# YecA family protein: nanobody interface mutation notes

The target was a YecA family protein from Pseudomonadota; the sequence used may be one domain of it. The binder was a nanobody of 124 residues. Structures and outcomes alike were computed: each call on binding came from scoring predicted complexes, with nothing measured, so whether any design really binds is unknown.

Target sequence: MNKGVLAQATVRASEALDAVYRAFEMPAPSRIEGCPCCIDTRGTDVLLATPLREISGMALWRYVSGAFLTVGDEQDFRYLLPRILDVSVSDPANANNPEIVLGKLSLAGWDSWPPHEKAVIEMFVGAWFELALASDLAEADEGWIGWDAESVLCGAARAGVQLDRWLLRLAAPDAAPVLANIRDRFPRKPSGFWEDVPCAFHAVRVFLDQGRA

Starting nanobody: DVQLVESGGGLVQPGGSLRLSCAYSGSTFGLRHFDWYRQAPGKERELVAGIRSYSLYYADSTNYADSVKGRFTISRDSAKNTVYLQMNSLKPEDTAVYYCNALKRSLEGITDYWGQGTQVTVSS

Modelled complex:
């Protein structure tokens, strides 16, 4: 049952990701600017020389970690964004994790982007959460404790996405194993990536506490 | 297009220790699931330990076969593209060829990769 749900969630996430690629289709920038001491070690020339869909996660992680701090601007980020999201879904390690990647959306000021771009990203992030939940459920069936759903939840909070519908999704009976794992480990105070989004953190905390009675 | 290379096997006395390494290379994007299997002569390949990676903030999830729990530890160093199996308190029953396995889950599907294996011999 959960493997069939995982397959459906994978297809839907893939379709949503393709929509992101289409909505953000644009010419590669001629160069990516940044702090001189950091730009040479970030491998940005490889990012511009490689077809977008072929850029490796290894090539991306140095850019992603430094984006809006030491390297790149909004236009570079918009060009790379579909591939950044693509990599994060499959390989969240090495600074490609949802918390960092989706946090960069807030740094980019994506709330002011054209409505169709925002809508496509929001649909993708929703599909990503469903995929992460389906993955954690399939792994729970095999005796694994997975954290993909919690990771995407935190990333969405850092992007400024409203969590209400996602918390409602976690309350559904079929999500019970994943909700139980989150409830057992969720911190009492904002820590780590939650420190930047204390209001979202508290909403999750309240939600989790309602199930304790 | 993913290569897994095991190393660190050898001959060891009962009660001794070995650390196996599984170096992975090639198209390593999406490699988050790693398992160690072993196969003793005349027996079927069996799962020994597994590790699942999520994000940098969350600890990896690990599981062990009952026969090795408490004696073996699986770990991953993503910076070195290597998965380890620390084997302590080795017994003659641990004698086997040890294989590294990786499962790539991506939006394009699921692919299995296997190493060539490394021999571990625990002589009594």
């Amino acid at each position: 049952m959960n493997k069939g749900v995982l397959a459906q969630a994978t297809v839907r996430a893939s379709e949503a990701l393709d929509a992101v690629y289409r909505a953000f289709e644009m010419p590669a920038p001629s160069r990516i600017e940044g702090c001189p001491c950091c730009i040479d070690t970030r491998g940005t020339d490889v990012l511009l020389a490689t077809p977008l869909r072929e850029i490796s996660g290894m090539a991306l992680w140095r850019y992603v970690s430094g984006a809006f701090l030491t390297v790149g601007d909004e236009q570079d980020f918009r060009y790379l964004l579909p591939r950044i999201l693509d990599v994060s879904v499959s390989d969240p390690a090495n600074a490609n994790n949802p918390e960092i990647v989706l946090g960069k959306l807030s740094l980019a000021g994506w709330d002011s982007w054209p409505p169709h771009e925002k809508a496509v990203i929001e649909m993708f992030v929703g599909a990503w959460f469903e995929l992460a939940l389906a993955s954690d459920l399939a792994e729970a069936d095999e005796g694994w404790i997975g954290w993909d759903a919690e990771s995407v939840l935190c990333g969405a909070a850092r992007a400024g996405v409203q969590l209400d519908r996602w918390l409602l999704r976690l309350a559904a009976p079929d999500a019970a194993p994943v909700l139980a794992n989150i409830r057992d480990r969720f911190p009492r105070k904002p820590s780590g990536f939650w420190e930047d989004v204390p209001c979202a953190f508290h909403a999750v905390r309240v939600f989790l506490d309602q199930g304790r009675a | 297009d993913v290569q897994l290379v095991e190393s660190g096997g050898g001959l060891v006395q009962p009660g001794g220790s070995l650390r196996l390494s599984c170096a992975y290379s090639g198209s390593t994007f999406g490699l988050r699931h790693f398992d160690w299997y072993r196969q003793a002569p005349g027996k079927e390949r069996e799962l020994v330990a597994g590790i699942r990676s999520y994000s940098l903030y969350y600890a990896d999830s690990t599981n062990y076969a009952d026969s090795v729990k408490g004696r073996f530890t699986i770990s991953r160093d993503s910076a070195k593209n290597t998965v380890y199996l620390q084997m302590n308190s080795l017994k003659p029953e641990d004698t086997a060829v040890y294989y590294c396995n990786a499962l790539k889950r991506s939006l394009e599907g699921i692919t299995d990769y296997w190493g060539q294996g490394t021999q571990v011999t625990v002589s009594s």

Residues were numbered sequentially along each chain shown, not by an antibody scheme.

## The starting design and how it sat

In the predicted complex, all three CDRs faced the target, helped by two framework residues. Much of the target surface was acidic (E139, D148) or aromatic (W144, W147). In CDR1, binder R32 formed a salt bridge with D148, H33 hydrogen-bonded to E139, and F29 lay against V87, S90 and D91. In CDR2, R52 rested on W144, Y54 hydrogen-bonded to E139 and covered G146 and W147, and Y58 also met W147. L56 touched N94, and Y57 touched F193. The framework residues S61 and N63 packed against W144, with the N63 side chain also hydrogen-bonding to the backbone of G143. In CDR3, L107 filled a mostly greasy spot formed by S14, L17 and V89.

## G50→S

G50 sat at the start of CDR2, where it only grazed target W144. The mutation put a small hydroxyl-bearing side chain there. The predicted effect was negative, so the template kept its glycine. S50 now packed against W144, and R52 gained a salt bridge with E142, but N63 lost its hydrogen bond to the backbone of G143. The added side chain probably took up room that the neighboring contacts needed.

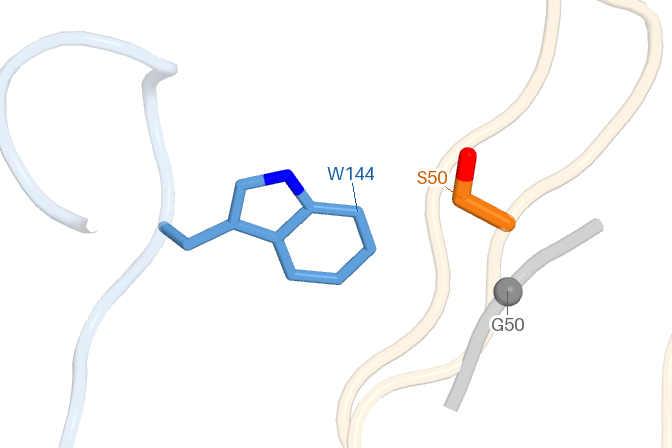
Close-up of G50→S beside target W144, with the old side chain gray, the new one orange and the target's residue blue. Dashes in these pictures mark polar contacts in a single prediction; some don't hold up in repeat predictions, and the text doesn't count them.

## G50→P

The same glycine, still just grazing W144, was next replaced by proline. This mutant was a far poorer predicted binder than the template, which was kept. The prediction no longer placed the mutant confidently on the target, so there were no new contacts to read. Proline restricts the backbone in a way glycine does not, and that may have been unsuitable at this point in the loop.

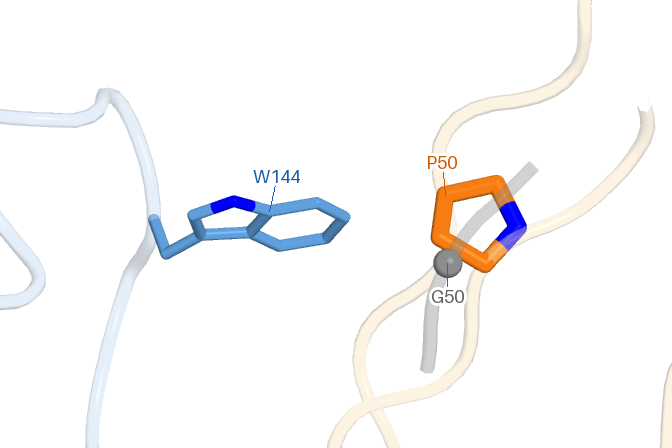
Close-up of G50→P, with target residue W144 drawn.

## R32→L, R52→F and Y58→L

This mutant changed three contact residues at once. R32 in CDR1 had its salt bridge with D148, while R52 and Y58 in CDR2 rested on W144 and W147 respectively. Predicted affinity was much lower, and none of the three mutations was carried forward. The model gave no trustworthy placement for the complex. Losing two positive charges opposite an acidic surface is a plausible cause, though the three mutations were never separated.

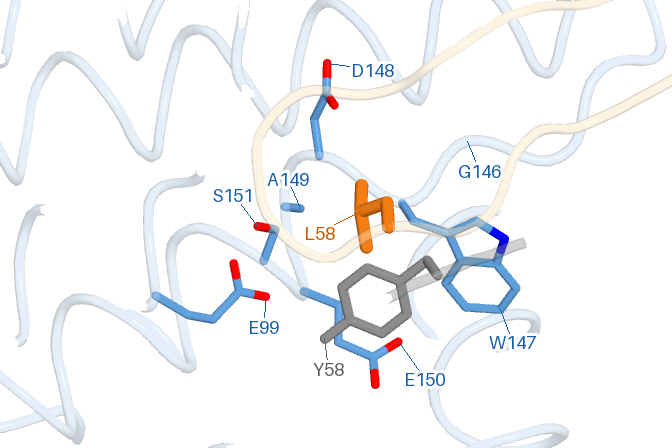
Close-up of Y58→L laid onto the earlier design's pose, with target residues E99, G146, W147, D148, A149, E150 and S151 drawn.

## G50→E and L56→M

Here G50, with its light contact to W144, became glutamate, and L56, which packed against N94 from CDR2, became methionine. The pair was computed to be unfavorable, and the template stayed as it was. E50 lay against W144 and M56 shifted to A95, while N63 again lost its hydrogen bond to the backbone of G143. That same loss had accompanied serine at position 50, which hints that a side chain there disturbs N63. The share owed to M56 is unknown.

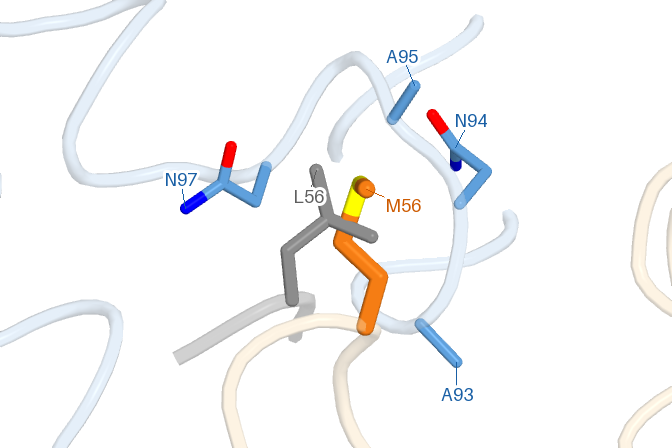
Close-up of L56→M, with target residues A93, N94, A95 and N97 drawn.

## S106→N

S106 in CDR3 lay at the edge of the interface, in slight contact with T10 and S90. The mutation exchanged its hydroxyl for a larger amide. This mutant was a better predicted binder, and N106 entered the template. Its listed contacts were the same light touches on T10 and S90, so they do not explain the gain.

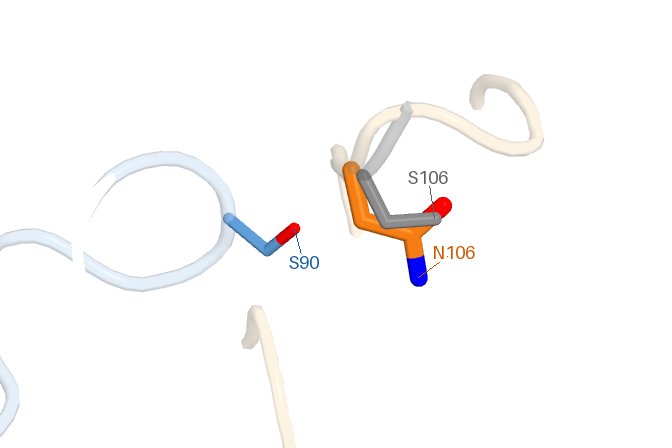
Close-up of S106→N, with target residue S90 drawn.

## S55→V

S55 in CDR2 skimmed P92, A93 and N97. Valine replaced its small polar side chain with a branched, greasy one. The predicted effect was strongly negative, and S55 was retained. V55 packed against N97, while F29, at a distance in CDR1, left V87, S90 and D91 for target residues G57 and M58. The bulkier side chain may have forced the binder to resettle, since a contact far from the mutation moved as well.

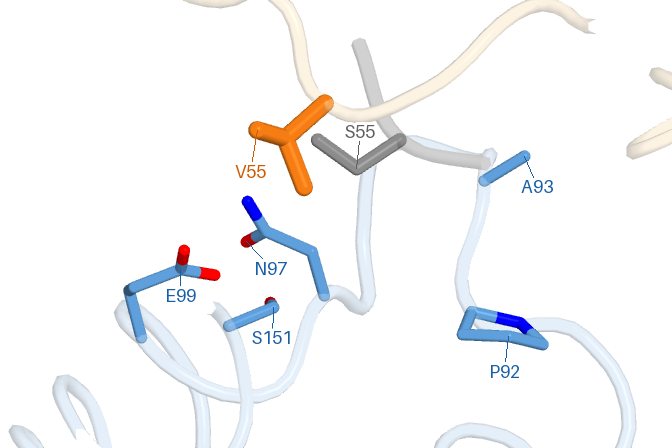
Close-up of S55→V, with target residues P92, A93, N97, E99 and S151 drawn.

## I51→V

I51 in CDR2 made only a marginal contact with W144. Valine is the same kind of side chain, one carbon shorter. Predicted affinity was essentially unchanged, and the template kept isoleucine. V51 touched W144 just as lightly, as might be expected from so conservative a mutation at a site that contributed little direct contact.

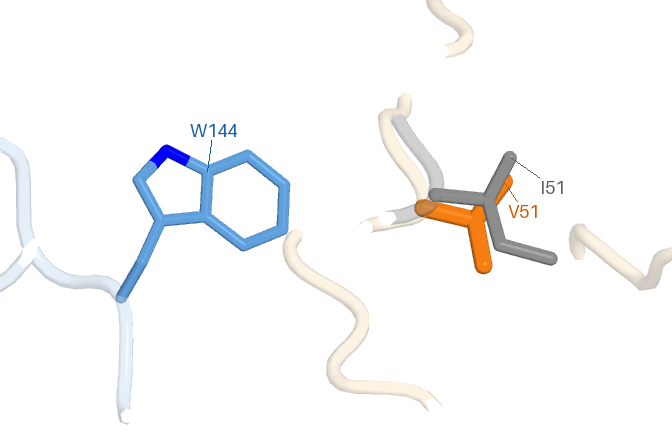
Close-up of I51→V, with target residue W144 drawn.

## H33→R and L56→A

H33 in CDR1 hydrogen-bonded to E139, and L56 in CDR2 packed against A95 in the current template. The mutant carried arginine at 33 and alanine at 56. It was computed to be favorable, and both mutations joined the template. R33 packed against E139, formed a salt bridge with it and hydrogen-bonded to S135; A56 was left skimming P92 and A93. A full positive charge facing E139 is the likelier source of the gain, but the two mutations were not tested apart.

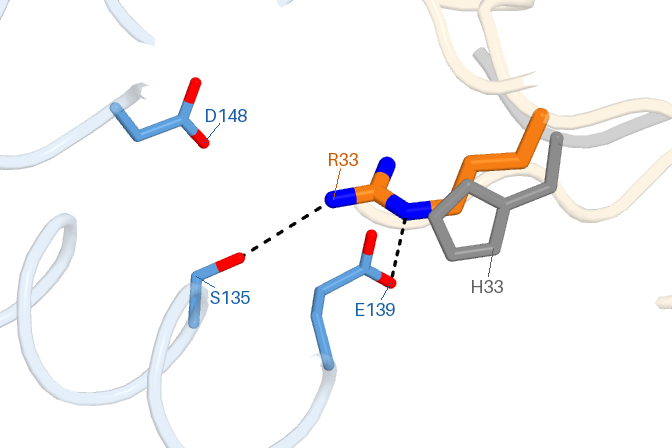
Close-up of H33→R, with target residues S135, E139 and D148 drawn.

## G30→S and I51→W

G30 in CDR1 used its backbone to hydrogen-bond to D91, and I51 still only brushed W144. Serine and tryptophan took their places. This mutant was a poorer predicted binder, so neither mutation was kept. S30 preserved the backbone hydrogen bond and added one from its side chain to D91, R105 gained a hydrogen bond to S135, and W51 touched W144 no more than before. The contacts therefore do not account for the loss; the sheer size of tryptophan at 51 is one possibility.

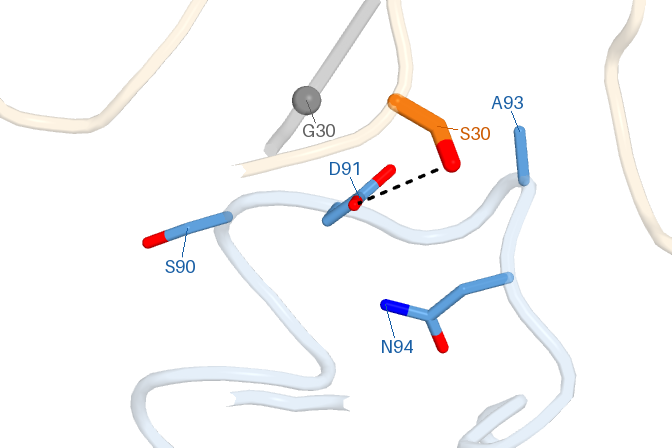
Close-up of G30→S, with target residues S90, D91, A93 and N94 drawn.

## Y58→I

Y58 in CDR2 hydrogen-bonded to E99 and packed against W147 and S151. Isoleucine removed both the ring and the hydroxyl. Predicted affinity was higher, and I58 replaced tyrosine in the template. I58 kept W147 but lost E99 and S151. Elsewhere, R33 added a salt bridge with E142, Y54 packed against E139, and A56 met N94. These new contacts, particularly the extra charge pair, may have outweighed what tyrosine had supplied.

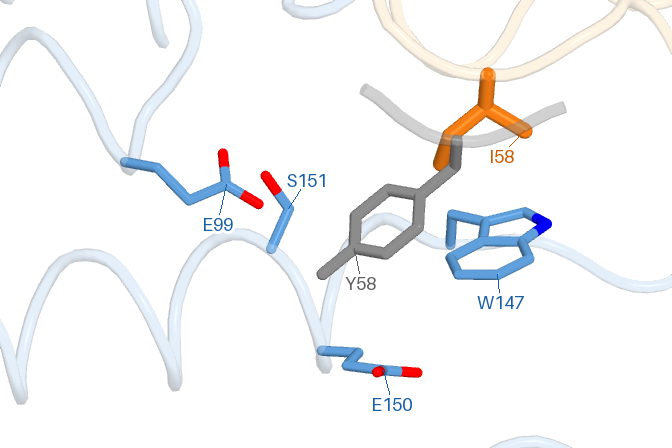
Close-up of Y58→I, with target residues E99, W147, E150 and S151 drawn.

## G30→N

G30, whose backbone hydrogen-bonded to D91, was changed alone, this time to asparagine. The predicted effect was strongly negative, and glycine stayed in the template. N30 packed against D91 and N94 and hydrogen-bonded to N94, but the backbone bond to D91 was gone. A56 lost N94, and Y57 lost both its packing on A95 and its side-chain hydrogen bond to that residue's backbone. The larger side chain probably crowded this stretch of the target, costing more than its own new contacts returned.

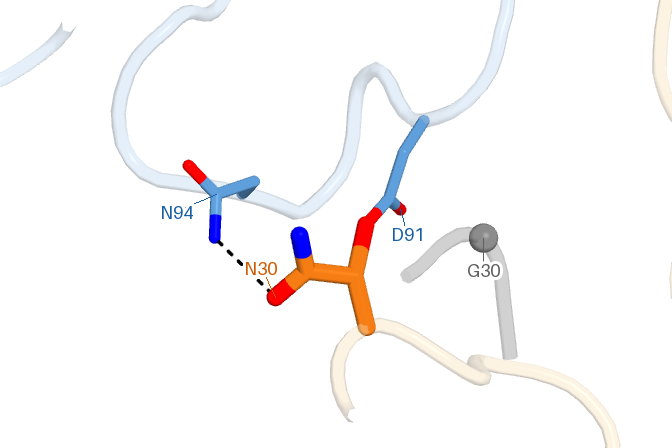
Close-up of G30→N with the old binder laid onto the new pose, and target residues D91 and N94 drawn.

## Y54→L and L107→R

Y54 in CDR2 hydrogen-bonded to E139 and packed against E139, I145, G146 and W147. L107 in CDR3 was buried against S14, L17 and V89. The mutant had leucine at 54 and arginine at 107. It was a far poorer predicted binder, and the template was unchanged. L54 held only W147, and A56 lost N94. R107 formed salt bridges with D18 and D86 but came close to the like-charged R53 of the target. Leucine cannot replace tyrosine's hydrogen bond, and arginine gave up the greasy contact; which mattered more is unresolved.

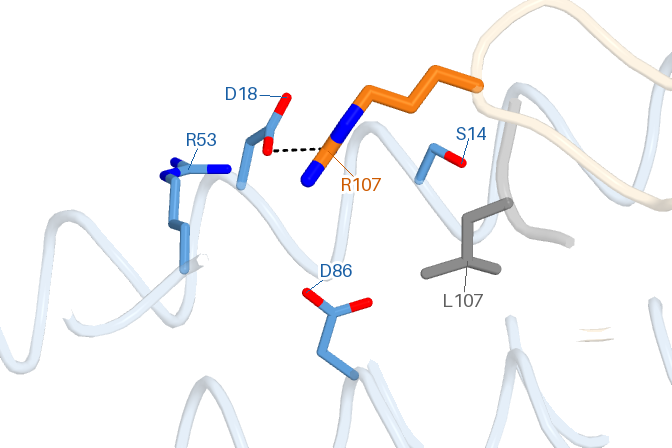
Close-up of L107→R with the old binder laid onto the new pose, and target residues S14, D18, R53 and D86 drawn.

## F29→P, Y57→D and I58→F

Three residues changed together. F29 in CDR1 packed against V87, S90 and D91. Y57 in CDR2 hydrogen-bonded through its side chain to the backbone of A95 and packed against A95, N97, I100 and F193. I58 rested on W147. The combination was computed to be favorable, and all three mutations entered the template.

P29 only grazed D91. D57 kept F193 and used its backbone to hydrogen-bond to R185, while F58 covered W147, E150, S151 and R185. R33 exchanged its salt bridge with E142 for a hydrogen bond to S135, S55 hydrogen-bonded to E99, and Y54 moved from E139 and I145 toward D148 in its packing. The broad aromatic face of F58 on W147 may have helped, but no single mutation can be credited.

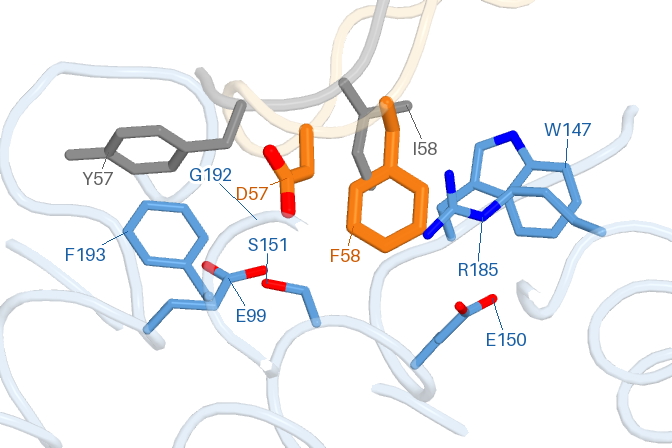
Close-up of Y57→D and I58→F with the old binder laid onto the new pose, and target residues E99, W147, E150, S151, R185, G192 and F193 drawn.

## R32→M and N106→Y

R32 in CDR1 packed against P92 and A93 and held its salt bridge with D148; N106 in CDR3 lightly touched T10. Methionine and tyrosine replaced them. Predicted affinity was much lower, and the template kept R32 and N106. M32 merely skimmed P92 and E139, and Y106 still made only a light contact with T10. R105 picked up a salt bridge with D148 and R33 one with E142, but R33 lost S135. Uncharged methionine cannot pair with D148, a likely part of the loss, though Y106 may have contributed.

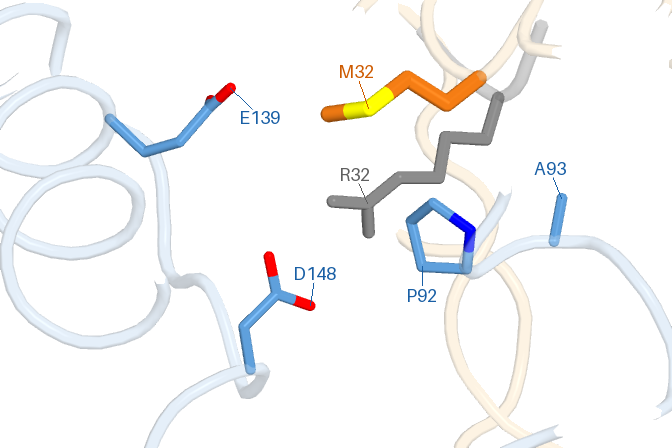
Close-up of R32→M, with target residues P92, A93, E139 and D148 drawn.

## G50→V

G50 still did no more than graze W144 when valine was placed there alone. The predicted effect was strongly negative, and glycine remained. V50 packed against W144, yet R33 lost its salt bridge with E139 and its hydrogen bond to S135, and R32 lost A93. New contacts from R33 to E142 and from the Y54 side chain to the backbone of I145 did not compensate. Added bulk at 50 seems to have displaced the CDR1 arginines.

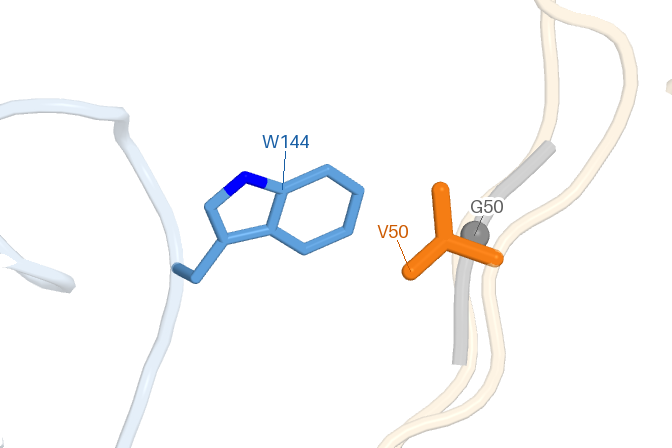
Close-up of G50→V, with target residue W144 drawn.

## G30→N, G50→I and L107→Y

This mutant altered the backbone-bonded G30, the lightly touching G50, and L107, which packed against S14 and V89. It was computed to be highly unfavorable, and none of the mutations was carried forward. The complex could not be placed with confidence. Extra bulk at both glycines is a reasonable suspect, but the effect of Y107 cannot be separated from theirs.

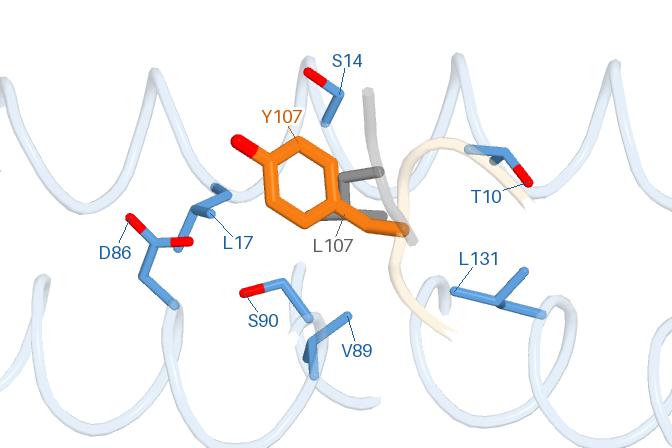
Close-up of L107→Y, with target residues T10, S14, L17, D86, V89, S90 and L131 drawn.

## Y54→L and L107→N

Y54 hydrogen-bonded to E139 and packed against G146, W147 and D148, while L107 again covered S14 and V89. Leucine and asparagine took over. The result was a far poorer predicted binder, leaving the template as it stood. No dependable pose emerged. The pair removed tyrosine's polar group from an acidic site and put a polar one at a greasy site, a mismatch that may explain the drop.

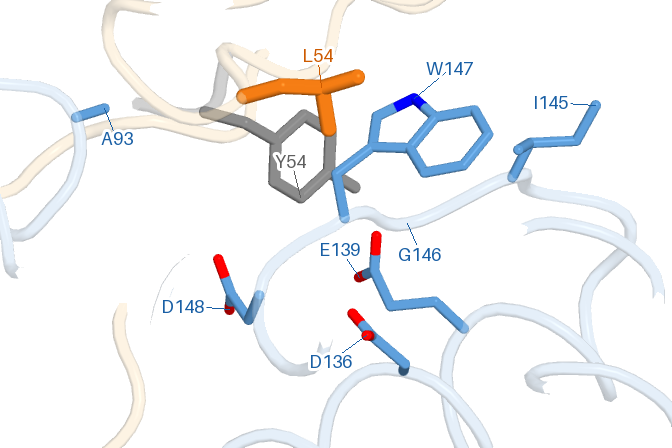
Close-up of Y54→L laid onto the earlier design's pose, with target residues A93, D136, E139, I145, G146, W147 and D148 drawn.

## The final design

The best predicted binder was the template containing F29→P, H33→R, L56→A, Y57→D, Y58→F and S106→N. Its predicted affinity was far higher than that of the starting design, and its modelled interface was confident.

Final nanobody: DVQLVESGGGLVQPGGSLRLSCAYSGSTPGLRRFDWYRQAPGKERELVAGIRSYSADFADSTNYADSVKGRFTISRDSAKNTVYLQMNSLKPEDTAVYYCNALKRNLEGITDYWGQGTQVTVSS

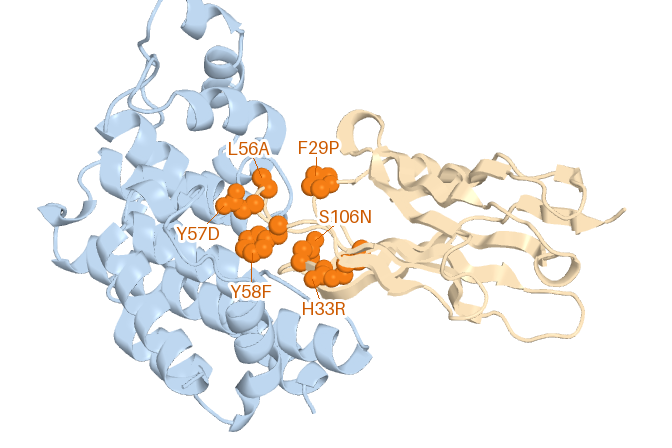
The whole final complex, with the target pale blue, the binder pale orange, and the side chains that differ from the start shown as orange spheres.

## What this target wants from a binder

The predictions favored positive charge in CDR1 against the acidic helices: R32 for D148 and R33 for E139. Both mutants that neutralized R32 fell far behind, although each carried other mutations. Beside them, G30 was best left as glycine; asparagine alone was strongly unfavorable there, and serine was tested only alongside I51→W.

In CDR2, the predictions favored no side chain at 50. Serine, proline and valine each lost on their own, and glutamate and isoleucine lost in combinations, even when they gained contact with W144. A small polar residue suited 55, where valine did badly. Tyrosine at 54 offered both a ring for W147 and a hydrogen bond to E139; leucine failed there twice, each time with a change at 107. Position 58 needed a side chain that covers W147: isoleucine improved on tyrosine, and phenylalanine came in with a favorable trio.

In CDR3, leucine at 107 suited the greasy spot near S14 and V89, and every mutant with arginine, tyrosine or asparagine there fared far worse, always with other mutations present. Above all, the predictions advised against bulk at the two glycines and against judging a mutation by its own new contacts alone, since losses elsewhere often accompanied them.